Nanobody design against the DUF2969 family protein of Agrilactobacillus fermenti

Target sequence: MAKKEQKIDVEVKDISAGETQKFELWIKDSAFATITQISEQRFETQFASQIEPRHFKTLDDAINDALMEYNLHRGS

Starting nanobody, numbered sequentially along the chain: QVQLQESGGGLVQAGGSLRLSCAVSGITSSGYSVYWYRQAPGKQRELVAIIMYDGIIIYADSAKGRFTISRDNTKNTVYLQMDNLKPEDTAVYYCNANYNSGPYWGQGTQVTVSS

The predicted pose of the binder on its target:
Amino acid sequence: MAKKEQKIDVEVKDISAGETQKFELWIKDSAFATITQISEQRFETQFASQIEPRHFKTLDDAINDALMEYNLHRGS
Amino acid sequence: QVQLQESGGGLVQAGGSLRLSCAVSGITSSGYSVYWYRQAPGKQRELVAIIMYDGIIIYADSAKGRFTISRDNTKNTVYLQMDNLKPEDTAVYYCNANYNSGPYWGQGTQVTVSS
């Protein structure tokens, strides 16, 4: 079976400044999360719709969590 | 021992195309993500595209619509197809894998787009 085509066009904006890596995640024209690298093995995700941030050891995990969260809330 | 080797860079006229390769050794599965970054002289390194361990593909806004990332698991190689190249795409392109004790970086490949 071929891999299912990704229907949601998630886009990343690299908004890093200085030594801090920072990314905004976008669906179409709306940013729904920001991921900031706090340290080498600590990434913080702040959702536009939530007060409490989440933390991950890798950028991969932060991105996957953000996509899962977006899909779950979209389905409700 | 994980190693990444970029290739496929070069000089190309605006409007042209290049395919970059990132050959990965020391990892025997597709259970890792590969990131393409680029860095132009005097600028910060910026993310271009990601192919994640689970097959999700994400593009930076500067790359969307012109660049395509793909993976060939039989060759353990990730590609960045760059179409409709512009002078502002001139940079050293790096691949990066986040896996276990990484990150692991390639040495970079120069892409130069002339007007």
């Amino acid at each position: 079976m071929a891999k299912k085509e990704q229907k949601i066009d998630v886009e990343v904006k690299d908004i890093s400044a200085g030594e801090t890596q920072k990314f905004e995640l976008w669906i179409k024209d709306s940013a729904f999360a920001t991921i900031t690298q706090i340290s080498e093995q600590r990434f913080e995700t702040q959702f536009a719709s939530q007060i409490e941030p989440r933390h991950f050891k890798t950028l991969d995990d932060a991105i996957n969590d953000a996509l899962m969260e977006y899909n779950l809330h979209r389905g409700s | 021992q994980v190693q990444l080797q970029e290739s496929g860079g070069g000089l190309v006229q605006a409007g042209g195309s290049l395919r970059l390769s990132c050959a990965v050794s020391g990892i025997t599965s597709s259970g890792y993500s590969v990131y393409w970054y680029r860095q132009a002289p005097g600028k910060q390194r910026e993310l271009v595209a990601i192919i994640m361990y689970d097959g999700i593909i994400i593009y930076a806004d500067s790359a969307k619509g012109r660049f395509t990332i793909s993976r060939d698991n039989t060759k353990n190689t990730v590609y960045l197809q760059m179409d409709n190249l512009k002078p502002e795409d001139t940079a050293v392109y790096y691949c990066n894998a986040n896996y276990n004790s990484g990150p692991y970086w390639g040495q970079g490949t120069q892409v130069t787009v002339s007007s």

All structures and outcomes here were computed rather than measured, with each swap judged by how a structure prediction model rated the interface.

Mutant 1. Swapping Tyr53 to Arg in CDR2 was predicted to strengthen binding. The tyrosine had rested against target Asp60 and hydrogen-bonded to target Asn64, whereas the arginine formed salt bridges with target Asp60 and Asp61. A long, positive side chain probably suited this acidic stretch of helix better than a neutral ring. This mutant became the baseline.

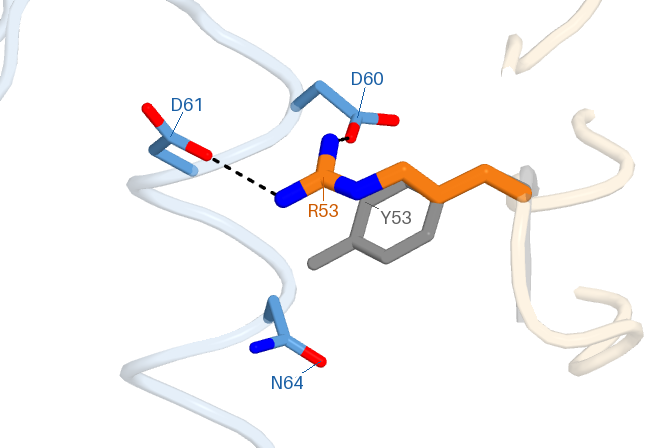
Tyr53 to Arg beside target Asp60, Asp61 and Asn64, with the old side chain in gray, the new one in orange and target residues in blue. In every panel, a dashed line is a polar contact in that particular model; the text counts only contacts that most of the models share.

Mutant 2. Ser101 to Glu, in CDR3, scored below the baseline. Neither side chain held a steady contact with the target. Elsewhere, binder Leu47 lost its contacts with target Val12 and Asp14, and binder Ile58 shifted from target Leu67 to Ile63. The added charge had no partner in this pose, though why distant contacts moved was unclear. The swap was dropped.

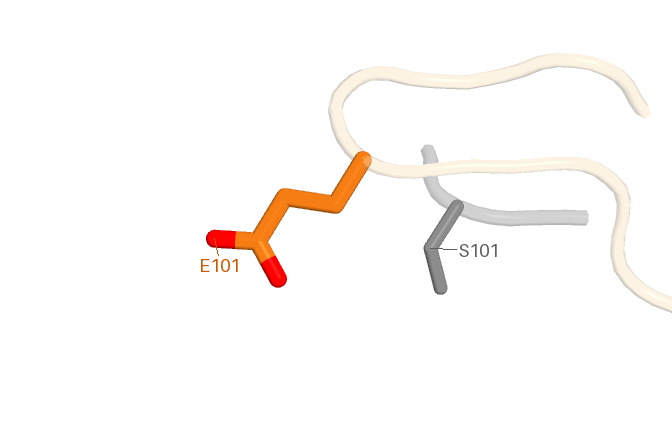
Ser101 to Glu, with no target residue close enough to be drawn.

Mutant 3. With Ile50 to Glu in CDR2, predicted affinity was far lower. The isoleucine had only grazed target Ile63, yet the mutant could not be placed on the target reliably. A carboxylate may have been costly beside that hydrophobic residue, or the isoleucine may have supported neighbouring binder side chains. Ile50 stayed.

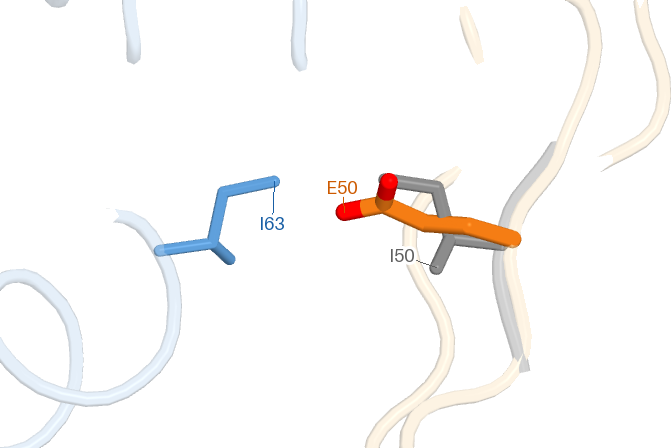
Ile50 to Glu, overlaid on the earlier design's pose, with target Ile63.

Mutant 4. Three CDR2 swaps, Ile50 to Thr, Arg53 to Lys and Asp54 to Val, were together predicted to be strongly deleterious. No dependable complex emerged. In the baseline, Arg53 had paired with target Asp60 and Asp61, while Ile50 and Asp54 had lightly touched target Ile63 and Asn64, respectively. Keeping a positive charge at position 53 was not enough in this combination, but no single swap could be blamed. All were discarded.

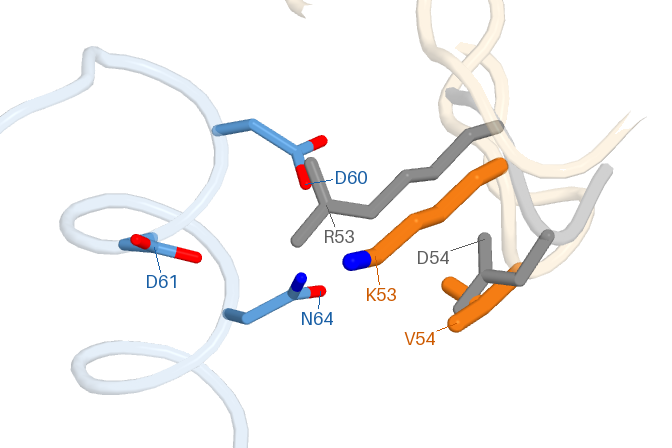
Arg53 to Lys and Asp54 to Val, with target Asp60, Asp61 and Asn64.

Mutant 5. Ile56 to Val with Tyr59 to Phe, both in CDR2, was predicted to be neutral. Valine still lay against target Leu67, and phenylalanine kept the backbone hydrogen bond with target Val12. Both results made chemical sense, since valine remains hydrophobic and a bond between main chains needs no tyrosine hydroxyl. The baseline was unchanged.

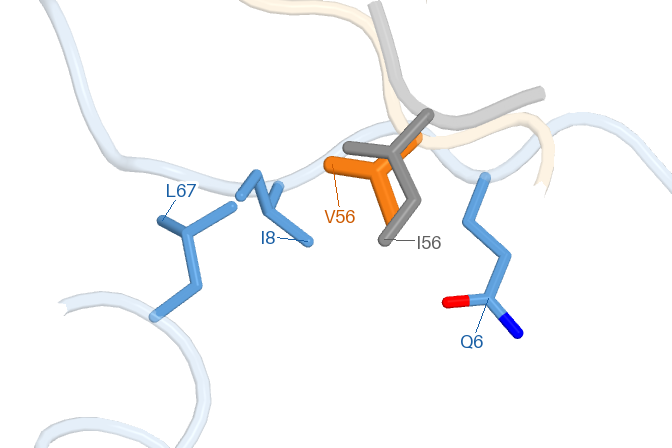
Ile56 to Val, with target Gln6, Ile8 and Leu67.

Mutant 6. Ile58 to Trp, in CDR2, scored far below the baseline. The isoleucine had fitted against Glu11 and Val12 on a target strand and Leu67 on the helix. With tryptophan, the model found no convincing binding mode. The indole was probably too large for the space between strand and helix, and Ile58 was retained.

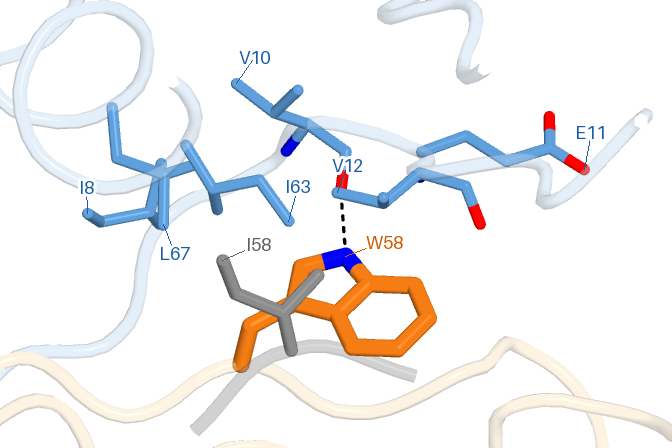
Ile58 to Trp, with target Ile8, Val10, Glu11, Val12, Ile63 and Leu67.

Mutant 7. Changing Tyr35 to Gly in CDR1 was predicted to weaken binding sharply. The tyrosine had packed against target Leu59 and Asp60 and hydrogen-bonded to both the side chain and backbone of that aspartate. Glycine offered no side chain to cover the leucine, a plausible reason why the pose became uncertain. The swap was not kept.

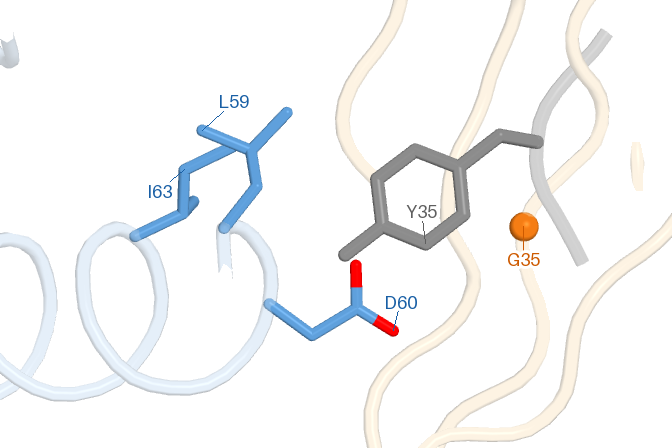
Tyr35 to Gly, with target Leu59, Asp60 and Ile63.

Mutant 8. Tyr35 to Asn also gave a far lower predicted affinity, again without a reliable pose. Asparagine can form hydrogen bonds, but it is short and polar, and it probably could not replace the hydrophobic surface that tyrosine had presented to target Leu59. The baseline stood.

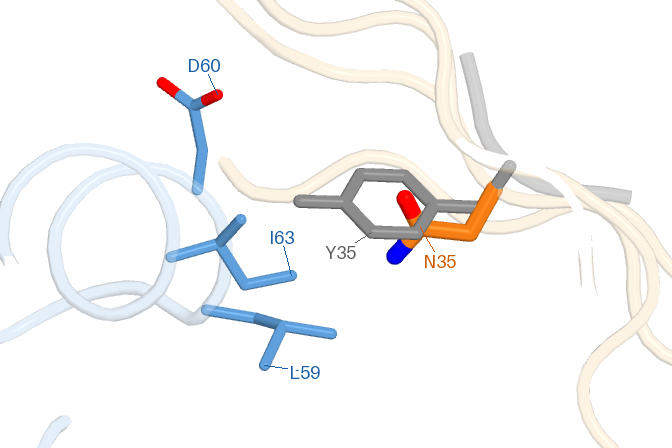
Tyr35 to Asn, with target Leu59, Asp60 and Ile63.

Mutant 9. Asp54 to Glu, in CDR2, was predicted to be deleterious. The aspartate had only brushed target Asn64, and the longer glutamate reached it with a hydrogen bond. However, binder Leu47 lost its backbone hydrogen bond to target Asp14, and binder Ile58 lost its packing on target Leu67. The local gain seemed to come at the expense of the wider fit, and the swap was dropped.

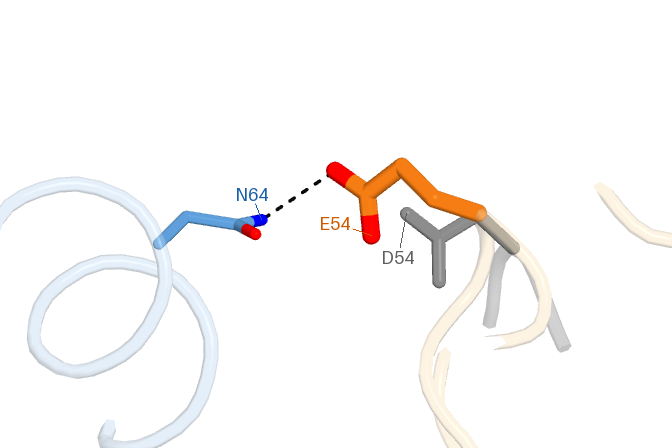
Asp54 to Glu, with target Asn64.

Mutant 10. Asn98 to Glu, in CDR3, scored above the baseline. Both residues packed against target Asp60, so the contacts did not explain the gain, and charge alone would have argued against it. Glu98 was carried forward alongside Arg53.

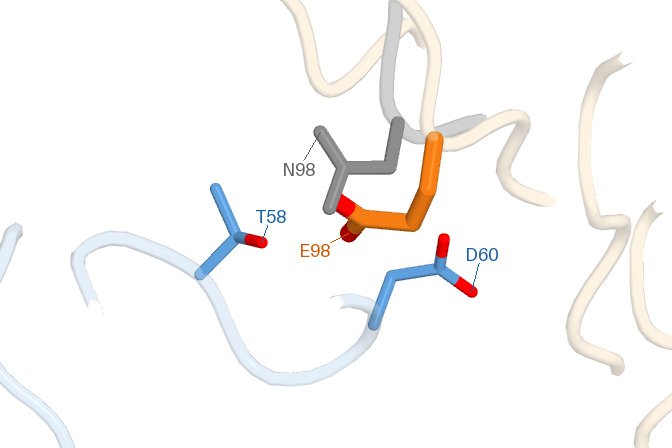
Asn98 to Glu, with target Thr58 and Asp60.

Mutant 11. Predicted affinity was much lower with Asp54 to Asn. Like the glutamate before it, the asparagine hydrogen-bonded to target Asn64, while binder Leu47 lost its bond to target Asp14. Binder Tyr35 also gave up a hydrogen bond to target Asp60 and its packing on Ile63. New packing by binder Met52 and Glu98 apparently did not compensate, and the baseline kept Asp54.

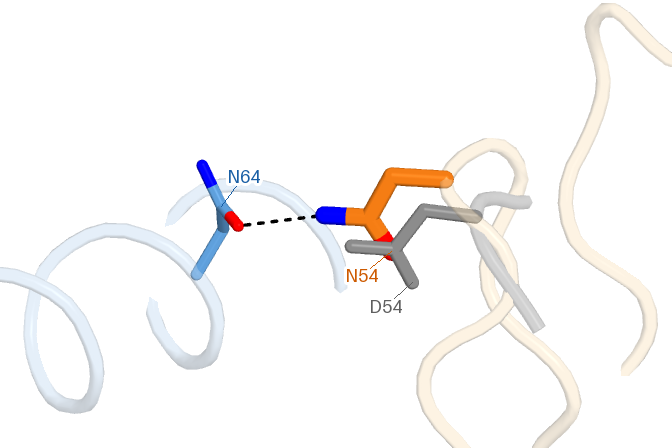
Asp54 to Asn, with target Asn64.

Mutant 12. Ser33 to Glu in CDR1, combined with Arg53 to Leu in CDR2, was predicted to weaken binding greatly. The model could not settle on a complex. Both original residues had engaged target Asp60, the serine by a hydrogen bond and the arginine by a salt bridge. The pair of swaps brought a negative charge toward that aspartate and removed a positive one, so either could have been responsible. Neither was kept.

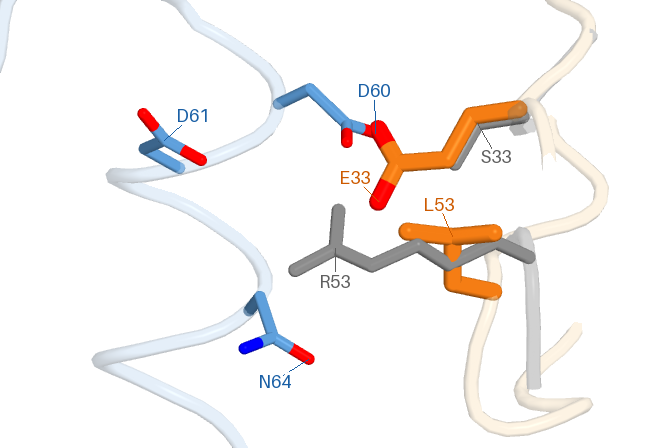
Arg53 to Leu and Ser33 to Glu, overlaid on the earlier design's pose, with target Asp60, Asp61 and Asn64.

Mutant 13. Tyr99 to Trp, in CDR3, left predicted affinity about the same. Neither ring made a persistent contact with the target, so the larger aromatic surface apparently had nothing to act on. Tyr99 remained.

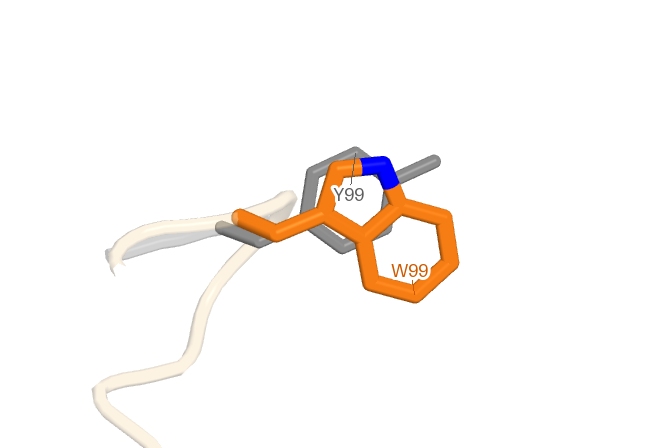
Tyr99 to Trp, with no target residue near enough to be drawn.

Mutant 14. Tyr35 to Arg in CDR1, with Ile56 to Met and Ile58 to Glu in CDR2, scored far below the baseline. No trustworthy pose was found. Tyr35 had covered target Leu59, Asp60 and Ile63, Ile56 had met target Leu67, and Ile58 had lain along target Val10, Glu11 and Val12. Placing charges on these largely hydrophobic patches was a likely cause, although the swaps were not tested separately. All were rejected.

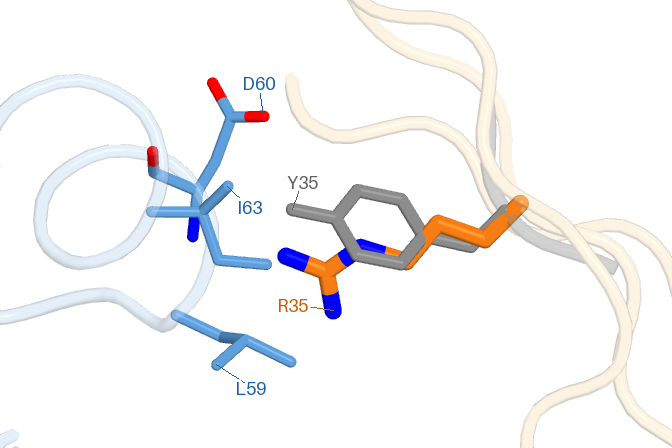
Tyr35 to Arg, overlaid on the earlier design's pose, with target Leu59, Asp60 and Ile63.

Mutant 15. Ile57 to Leu in CDR2, with Ser101 to Glu and Gly102 to Arg in CDR3, was predicted to be beneficial. Binder position 57 still only skimmed target Val10, position 102 had no steady contact, and binder Tyr35 stopped packing on target Asp60. Unlike the serine, Glu101 formed a salt bridge with target Lys57, packed on Thr58 and made a backbone hydrogen bond to Gln41, despite lying near the like charge of target Asp61. The same swap had found no partner in mutant 2, so its value seemed to depend on Glu98 or the accompanying swaps. All three entered the baseline.

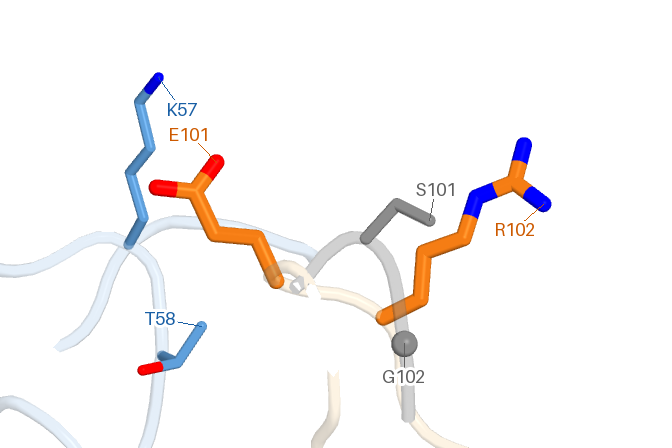
Ser101 to Glu and Gly102 to Arg, with target Lys57 and Thr58.

Mutant 16. Replacing the new CDR3 glutamate, Glu101 to Phe, lowered predicted affinity. Phenylalanine kept the backbone hydrogen bond to target Gln41 and lay against target Lys57 and Thr58, but it could not form the salt bridge. This suggested that the charge pair was worth more than aromatic packing, even with target Asp61 nearby. Glu101 was retained.

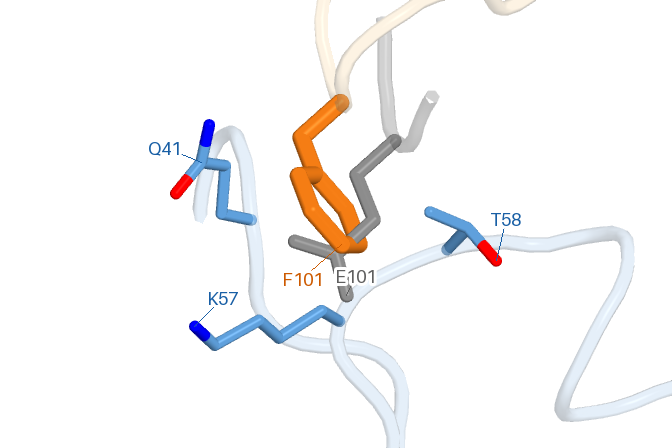
Glu101 to Phe, with target Gln41, Lys57 and Thr58.

Mutant 17. Tyr35 to Ile in CDR1, together with Asp54 to Asn in CDR2, was predicted to strengthen binding. Isoleucine kept the packing on target Leu59 but gave up the tyrosine's hydrogen bonds to Asp60. Set against the glycine and asparagine mutants, this suggested that position 35 needed hydrophobic bulk more than hydrogen bonding. Around target Asp60, binder Ser33 traded its hydrogen bond for packing, Met52 gained packing and Arg53 added a backbone hydrogen bond, while contacts from binder Leu47 to target Val12 and binder Ile56 to target Leu67 were lost. Asn54 only grazed target Asn64 and had been strongly unfavorable alone on an earlier baseline, so the credit could not be divided. Both swaps were carried forward.

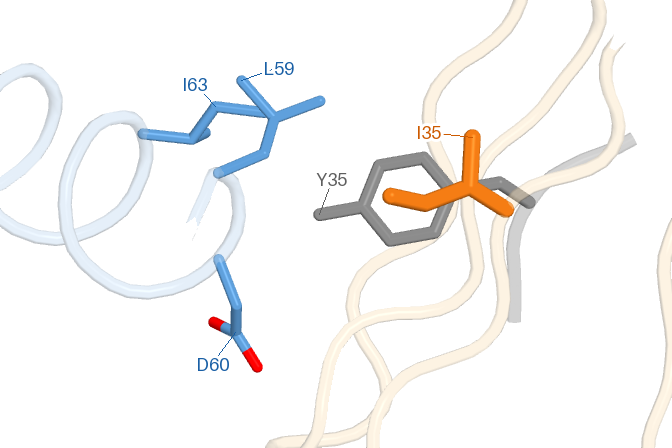
Tyr35 to Ile, with target Leu59, Asp60 and Ile63.

Mutant 18. Arg102 to Tyr, in CDR3, scored level with the baseline. The tyrosine packed on target Gln41, which the arginine had hardly reached, but the extra contact brought no clear benefit. The positive charge at this position appeared dispensable as well. Arg102 stayed.

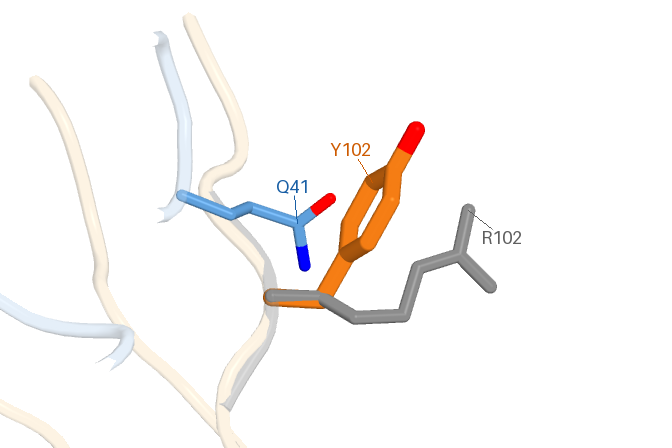
Arg102 to Tyr, with target Gln41.

Mutant 19. Ser33 to Trp in CDR1, with Leu57 to Phe and Tyr59 to Phe in CDR2, was predicted to be strongly deleterious. Trp33 extended the serine's packing from target Asp60 onto Leu59, Phe57 lost the faint contact with target Val10, and Phe59 kept the backbone bond to target Val12. Binder Asn54 and Ile56 gained contacts, but binder Ile35 lost target Leu59 and binder Ile58 lost target Val10 and Ile63. Tryptophan may have crowded out the neighbouring Ile35, though no mutant isolated it. The swaps were discarded.

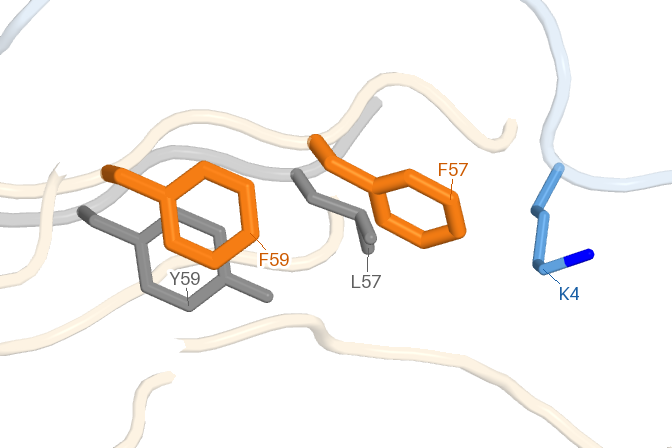
Tyr59 to Phe and Leu57 to Phe, with target Lys4.

The best design overall was mutant 17, which scored far above the starting nanobody and had a confidently predicted interface. It carried Tyr35 to Ile, Tyr53 to Arg, Asp54 to Asn, Ile57 to Leu, Asn98 to Glu, Ser101 to Glu and Gly102 to Arg.

Final sequence: QVQLQESGGGLVQAGGSLRLSCAVSGITSSGYSVIWYRQAPGKQRELVAIIMRNGILIYADSAKGRFTISRDNTKNTVYLQMDNLKPEDTAVYYCNAEYNERPYWGQGTQVTVSS

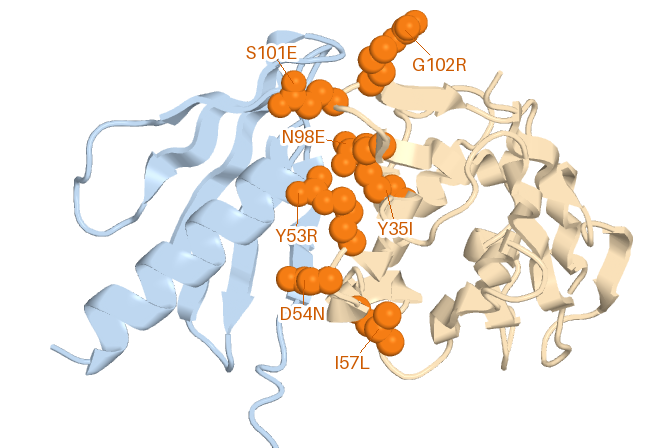
The whole final complex, with the target in pale blue, the binder in pale orange and side chains that differ from the start as orange spheres.

The predictions favored a binder that engaged both the target helix from Leu59 to Leu67 and the strand around Val12. On the helix, they favored arginine at binder position 53 against target Asp60 and Asp61, and a substantial hydrophobic side chain at position 35 against target Leu59. Binder Ser33 and Met52 packed around target Asp60, and binder Glu98 hydrogen-bonded to the backbone of target Leu59 and Asp60. Glutamate at position 101 was favored once it could reach target Lys57.

Along the strand, binder Ile58 supplied a medium-sized aliphatic side chain between target Val10, Val12 and Ile63. Binder Tyr59 and Asp61 paired through their backbones with target Val12, and binder Lys64 formed salt bridges with target Asp9 and Glu11. These framework and backbone contacts were little tested, whereas binder positions 56, 59, 99 and 102 tolerated the swaps in the neutral mutants.

The predictions argued against glycine or a short polar residue at binder position 35, a negative charge at 50 and a bulky ring at 58. Combinations that put glutamate or tryptophan at 33, or charges at 35 and 58, also fared poorly. Position 54 depended on context, and a hydrogen bond from it to target Asn64 appeared only in mutants that scored below their baseline. Overall, the predictions favored matched charges and close hydrophobic packing over extra contacts that displaced existing ones.